# A nanobody against the helix and strand face of an acylphosphatase

The target, an acylphosphatase from unclassified Bacteroidota: MNSVSRVRIVITGNAQRVGFRHRAFQAAVALGITGKAMYVDQSLVIEAEGNDSDLGMFISWCHKGPAGSVIDNIEVVAIEKLHSKSFDIVSGVLAAKPLVTINV

The starting nanobody: DVQLVESGGGLVHPGGSLRLSCAASGRTSSTYAMGWFRQAPGKDREFVAAIFPSTGLAYYADSVQGRFTISRDNDKNSVYLQMNSLKPEDTAVYYCAASRAGRINIRGDSFDYWGRGTQVTVSS

Structure prediction before any mutation:
């Protein structure tokens, strides 16, 4: 019932131009969400962890975004919990890594 | 192969409630993400609610937050949408959808399977 989940959220659009990463940090703190937010190429990537109720509200906030947001897409997937203790902003803009071979 | 069939739509007065059901044939097990979308006449299809596989995690469009609840019953291979405090703006065809990869996005293109929809009309 009081399960904790972790998700990866990938947001495309104008996130960098509207300060979405910092606003996501503010929203996460307000909701008790831990994890991190970083820009990767043209995307905002958020890993968010928290109890299911608060996490659901955080994901919903991401669909609205800060004022001036143009959101082309949001993709959300559940990932393994890391038991994060804070919500961190990763400074700068990261380059997406090349895909690696996966065993299938 | 998965087939999704929605039911429970109908006509209801403002403030009323409806419960939509989505029955899945085949395996839509705890590994699929499930969602509801809706489309009103003359408008684009929009996201309503989704529930992640194997967890209680669900989330909702802002316009329905607090009024709608998505749930699943793995024993009946079914997903539900409880709709309370209905408003005329909720009038739409509601579609059930499933994602094998467990990915959810607002455009719906991560969803592999779609039902044919059920009409919900909220009117005096």
């Amino acid at each position: 019932m009081n399960s904790v989940s972790r998700v990866r959220i990938v947001i495309t659009g104008n996130a960098q131009r509207v300060g979405f990463r910092h606003r996501a940090f503010q929203a996460a703190v307000a909701l008790g969400i831990t994890g991190k937010a970083m820009y990767v190429d043209q995307s905002l990537v958020i890993e968010a962890e928290g109890n299911d109720s608060d996490l659901g509200m955080f994901i919903s906030w991401c669909h609205k975004g800060p004022a001036g947001s143009v959101i082309d897409n949001i993709e959300v997937v559940a990932i393994e919990k890391l038991h994060s203790k804070s919500f961190d902003i990763v400074s700068g803009v990261l380059a997406a890594k090349p895909l690696v071979t996966i065993n299938v | 192969d998965v087939q999704l069939v929605e039911s429970g739509g109908g006509l209801v007065h403002p403030g009323g409630s409806l419960r939509l059901s989505c029955a899945a044939s085949g395996r839509t097990s705890s590994t699929y993400a499930m969602g509801w979308f809706r489309q009103a006449p003359g408008k684009d299809r929009e996201f309503v609610a989704a529930i992640f596989p194997s967890t209680g995690l669900a989330y909702y469009a802002d316009s329905v937050q607090g009024r709608f609840t998505i749930s699943r019953d793995n024993d009946k291979n079914s997903v539900y949408l409880q709709m309370n405090s209905l408003k005329p703006e909720d009038t739409a065809v509601y579609y059930c959808a499933a994602s094998r990869a467990g990915r959810i996005n607002i455009r719906g293109d991560s969803f592999d399977y779609w039902g044919r929809g059920t009409q919900v009309t909220v009117s005096s």

The site comprised a target helix, running through D52 to K64, and the neighbouring strand, D72 to A78. The binder's CDR2 and adjoining framework covered the helix, while CDR3 lay along the strand. Numbering is sequential in each chain, without an antibody scheme.

All structures were models, and every effect on binding was predicted from them rather than measured. Each trial modified the best design so far, called the reference.

## CDR2 and CDR3 across the site

Trial 1 combined G56->D, L57->M and N105->I. The binder's G56 had grazed target D52, L57 had rested on D52 and L55, and N105 on N73 and E75. Predicted affinity fell sharply, and no reliable pose emerged. An aspartate beside D52 may have been repelled, though any of the three changes could have contributed.

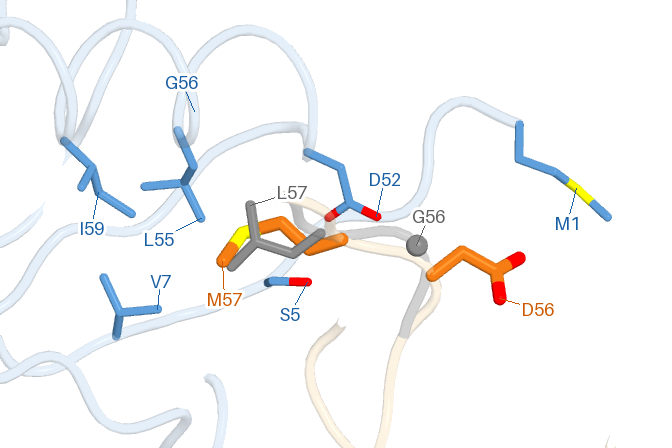
L57->M and G56->D near target D52, L55 and I59, with old side chains gray, new ones orange and target residues blue. In every panel, a dashed line is a polar contact in that particular model; the text counts only contacts that most of the models share.

Trial 2 paired N105->I with G102->L, replacing a glycine that brushed target V76 and V77. The modelled interaction became much weaker, again without a dependable pose. The shared isoleucine was a suspect, since it would face polar N73 and E75.

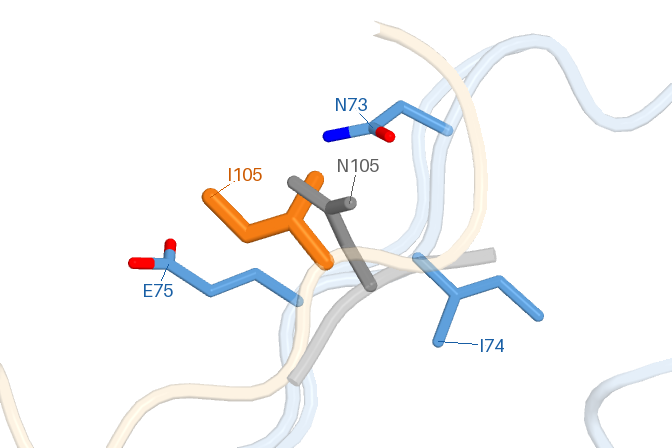
N105->I beside target N73, I74 and E75.

Trial 3 introduced T55->S, A101->S and N105->S. T55 had only skimmed target S5, A101 had no persistent contact, and N105 lay against N73 and E75. Predicted affinity increased, making this the reference. S105 hydrogen-bonded to N73, while the other serines added no contacts. A small polar side chain plausibly suited this spot, although its effect was not isolated.

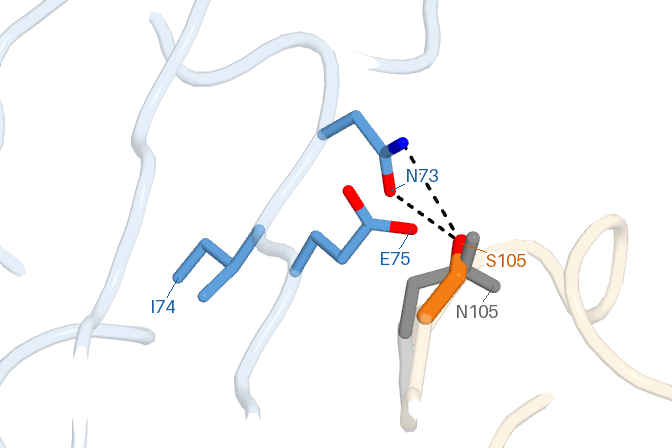
N105->S with target N73, I74 and E75.

## The periphery of the interface

Trial 4 made P53->A and S54->G, at CDR2 positions lacking steady target contact. The modelled interface improved, and both changes were kept. Neither new residue engaged the target, but binder I106 now packed against N73. A more flexible CDR2 may have let the nanobody settle differently.

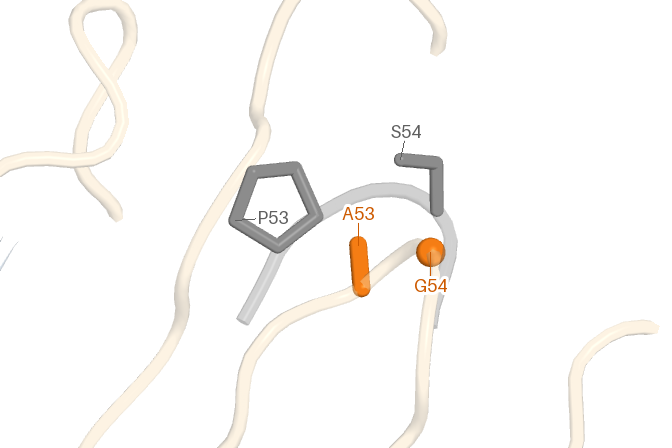
P53->A and S54->G, with no target residue near enough to draw.

Trial 5 changed T31->I in CDR1 and F111->L in CDR3, neither of which had consistently touched the target. The pair was predicted to be advantageous and joined the reference. Both positions stayed out of contact, although binder S105 gained packing on E75. The contacts left the benefit largely unexplained.

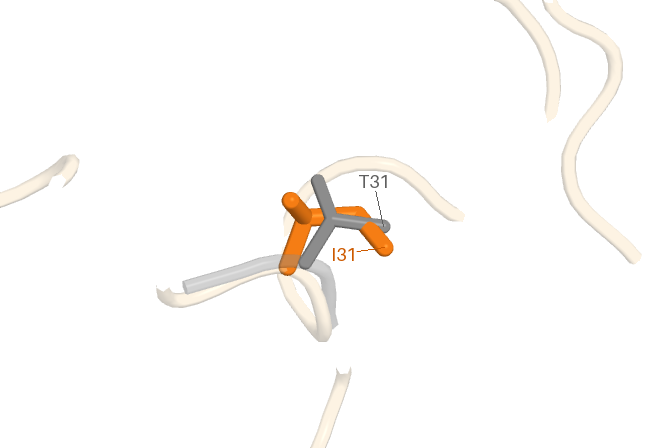
T31->I, with no target residue close enough to show.

## Along the target strand

Trial 6 combined F52->L, G102->M and I106->V. F52 had covered target V76, V77 and A78, which G102 only grazed. I106 had packed on N73 and I74, its backbone hydrogen-bonded to that of I74. Predicted affinity decreased steeply, and the pose was uncertain. Shrinking two hydrophobic contact residues may have loosened the fit.

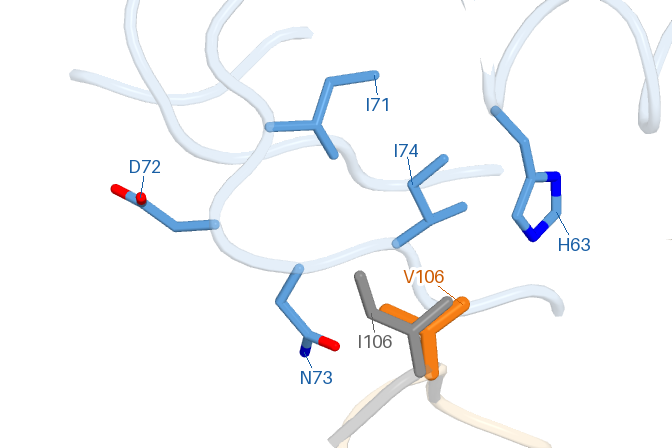
I106->V near target H63, N73 and I74.

Trial 7 tried G102->I and I104->Y. G102 had lightly met the V76–A78 stretch, and I104 had paired with V76 through its backbone. The modelled interface deteriorated badly. Y104 preserved that pairing, and binder I102 packed on V77 and A78 and bonded to the A78 backbone, but S105 lost E75. The extra bulk perhaps shifted CDR3 along the strand.

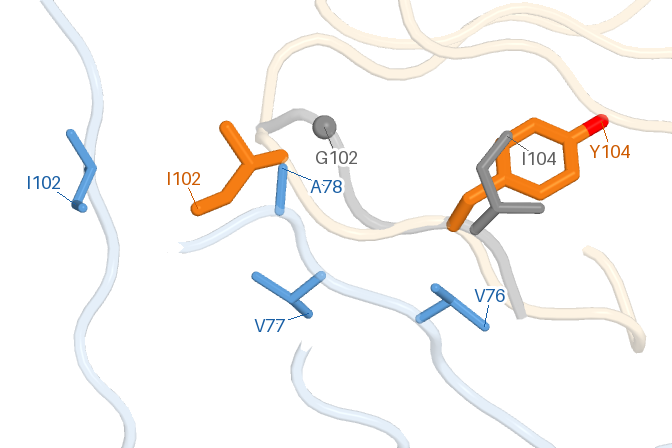
I104->Y and G102->I beside target V76, V77 and A78.

Trial 8 introduced S101->W, G102->M and I104->K. The first two positions had made glancing contacts around target V77, and I104 had bonded to the V76 backbone. The combination was predicted to be severely damaging and gave no trustworthy pose. Two large neighbours replacing small residues could have distorted the loop.

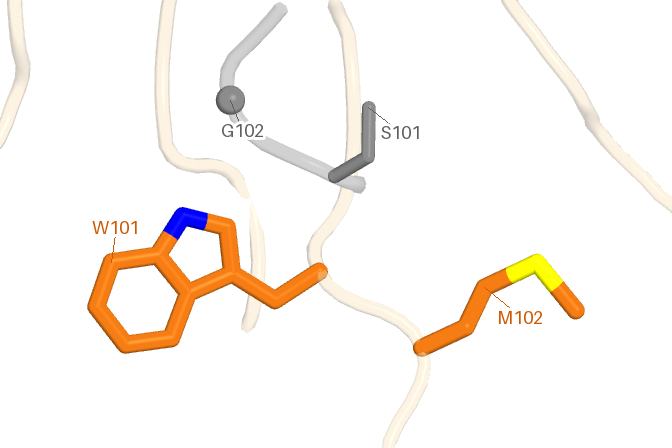
S101->W and G102->M, overlaid on the earlier design's pose, with no target residue near enough to draw.

Trial 9 paired G102->L, at the glycine skirting target V76–A78, with I106->Y, at the isoleucine lying on N73 and I74. Predicted affinity fell. L102 packed on A78 and bonded to its backbone, Y106 reached H63, and the backbones of Y106 and R107 hydrogen-bonded to N73. However, binder F52 lost V77 and S105 lost E75, suggesting that the new contacts displaced useful ones.

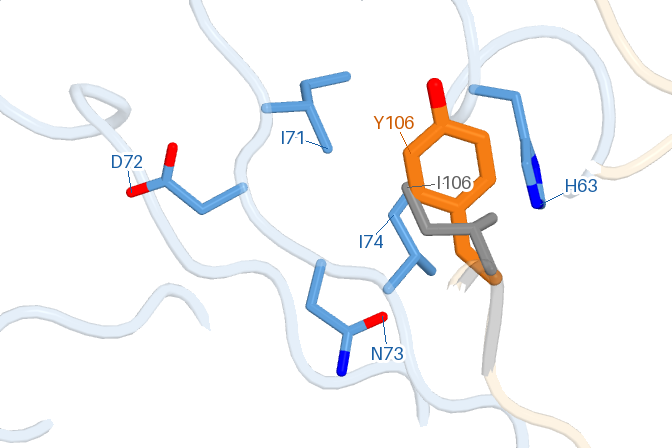
I106->Y among target H63, N73 and I74.

## Between helix and strand

Trial 10 made Y59->D and S101->G. The binder's Y59 had spanned target G56, I59, H63 and V76, whereas S101 merely brushed V77. The modelled interaction got far weaker. D59 still touched I59 and hydrogen-bonded to H63, but lost G56 and V76. Binder F52 and L57 also shed packing. New polar contacts, including a salt bridge from binder D62 to K64, apparently could not replace the ring's coverage.

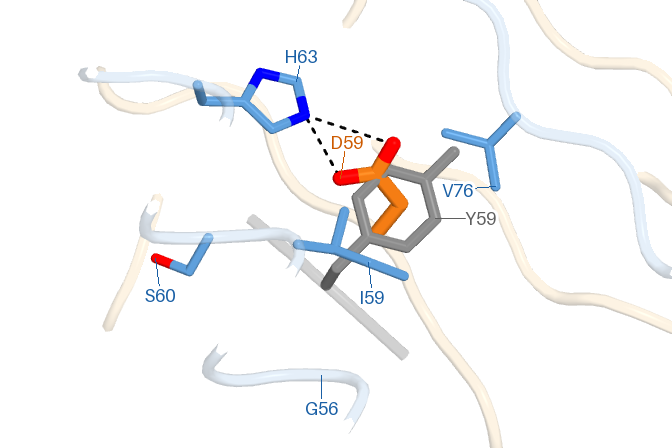
Y59->D with target G56, I59, H63 and V76.

Trial 11 combined Y59->T, G102->S and I106->T, altering the tyrosine between helix and strand, the glycine near target A78 and the isoleucine on N73 and I74. Predicted affinity decreased greatly. T59 hydrogen-bonded to H63, S102 to A78, and T106 to N73 and I74. Yet the packing at 59 and 106 disappeared, along with binder Y60's bond to S60. Again, hydrogen bonds seemed a poor substitute for buried hydrophobic surface.

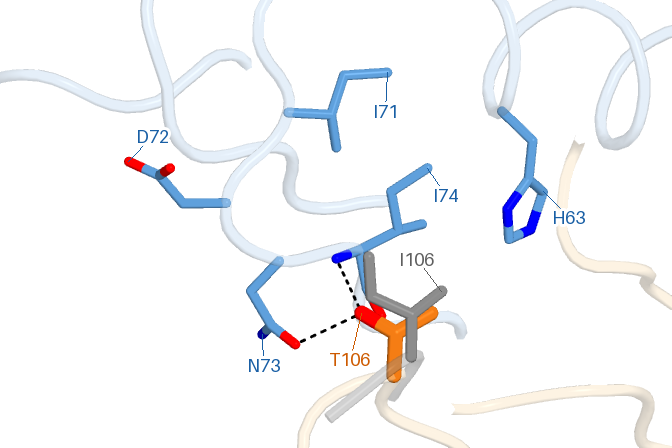
I106->T near target H63, N73 and I74.

Trial 12 made I104->G and I106->L, at the residues whose backbones paired with target V76 and I74. The modelled interface deteriorated drastically, leaving no credible pose. Isoleucine's branching next to the backbone favors an extended chain, so losing both may have destabilized the pairing.

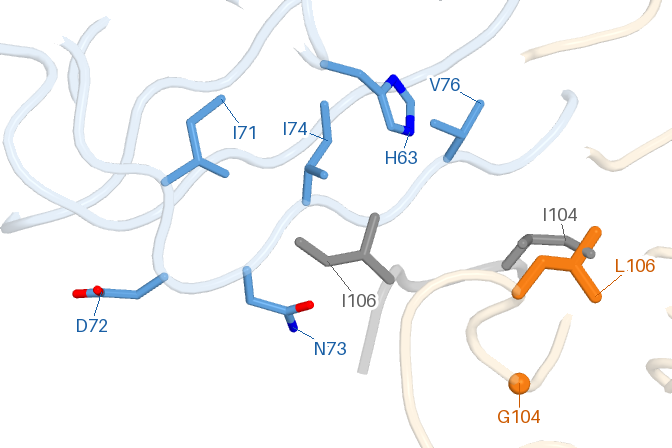
I106->L and I104->G, overlaid on the earlier design's pose near target N73, I74 and V76.

## Around target E75

Trial 13 introduced L57->E and R103->W. L57 had packed on target D52, L55 and I59. R103 had lain across E75 and V77, forming a salt bridge with E75 despite the like charge of nearby R8. Predicted affinity fell a long way, with no convincing pose. Glutamate would probably be unwelcome beside D52, and tryptophan could not supply the salt bridge.

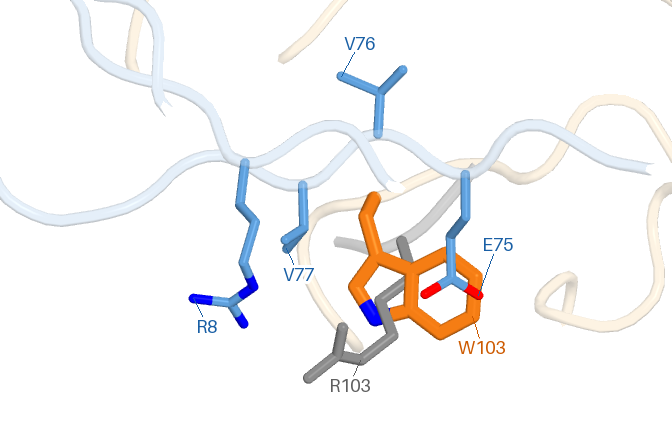
R103->W, overlaid on the earlier design's pose near target R8, E75 and V77.

Trial 14 paired R103->K, at the partner of target E75, with I106->H, at the residue covering N73 and I74. The modelled interaction weakened. H106 retained those contacts and added a bond to the I74 backbone, but K103 touched only V77. Binder S105 also lost E75, F47 lost H63 and L57 lost I59, which probably outweighed a D62 salt bridge gained with K64.

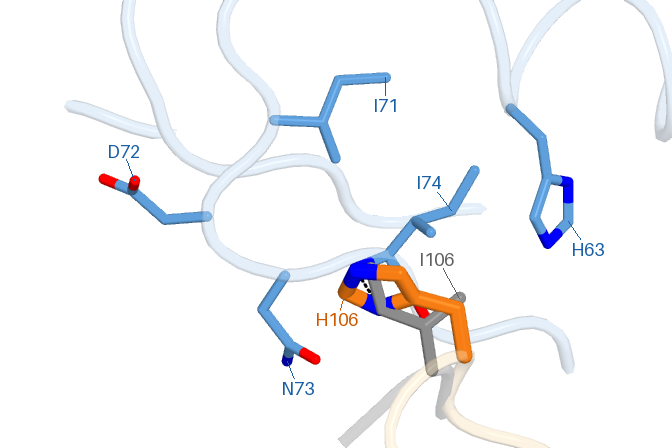
I106->H beside target H63, N73 and I74.

Trial 15 combined S55->T, R103->K and R107->T. S55 had grazed target S3, S5 and D52, R103 had engaged E75 and V77, and R107 had rested on N73. Predicted affinity decreased. The threonines kept their predecessors' contacts, and K103 held the salt bridge but lost V77. Packing from binder D62 on K64 and S105 on E75 also vanished. In neither trial did lysine cover both E75 and V77, possibly arginine's advantage.

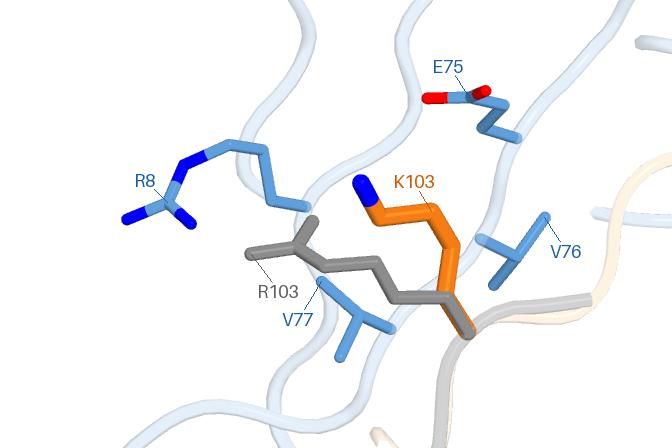
R103->K with target R8, E75 and V77.

Trial 16 made F52->R, S105->L and I106->Y, replacing residues that packed on target V76–A78, E75, and N73 and I74, respectively. The changes were predicted to be highly damaging, and the pose could not be trusted. Arginine likely suited the hydrophobic patch poorly, as did leucine the polar surroundings of 105.

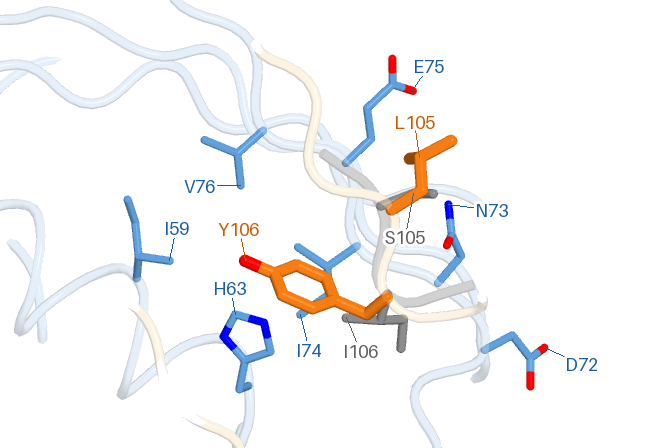
I106->Y and S105->L near target H63, N73, I74 and E75.

## What the target favors

The best design came from trial 5 and carried T31->I, P53->A, S54->G, T55->S, A101->S, N105->S and F111->L. Its interface was confidently modelled, and its predicted affinity was far above the start.

Its sequence: DVQLVESGGGLVHPGGSLRLSCAASGRTSSIYAMGWFRQAPGKDREFVAAIFAGSGLAYYADSVQGRFTISRDNDKNSVYLQMNSLKPEDTAVYYCAASRSGRISIRGDSLDYWGRGTQVTVSS

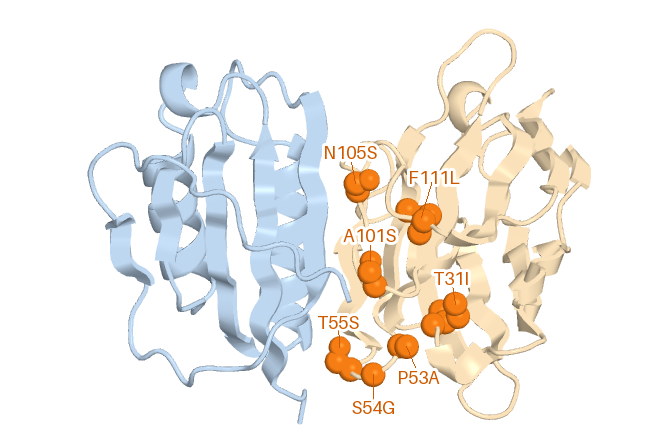
The final complex, with the target pale blue, the binder pale orange and side chains differing from the start as orange spheres.

Because changes always came in groups, preferences at single positions remain inferences. The predictions favor an extended CDR3, with I104 and I106 pairing their backbones with target V76 and I74. They favor hydrophobic cover from binder F52 on V76–A78, L57 on the helix, and aromatic Y59 between helix and strand, with framework Y60 and Q65 hydrogen-bonding to target S60. Around target E75, they favor arginine at binder position 103 and a small polar residue at 105.

They disfavor replacing binder G102, placing large hydrophobic residues at 105, bringing acids near target D52, and trading the packing at binder positions 59 and 106 for hydrogen bonds.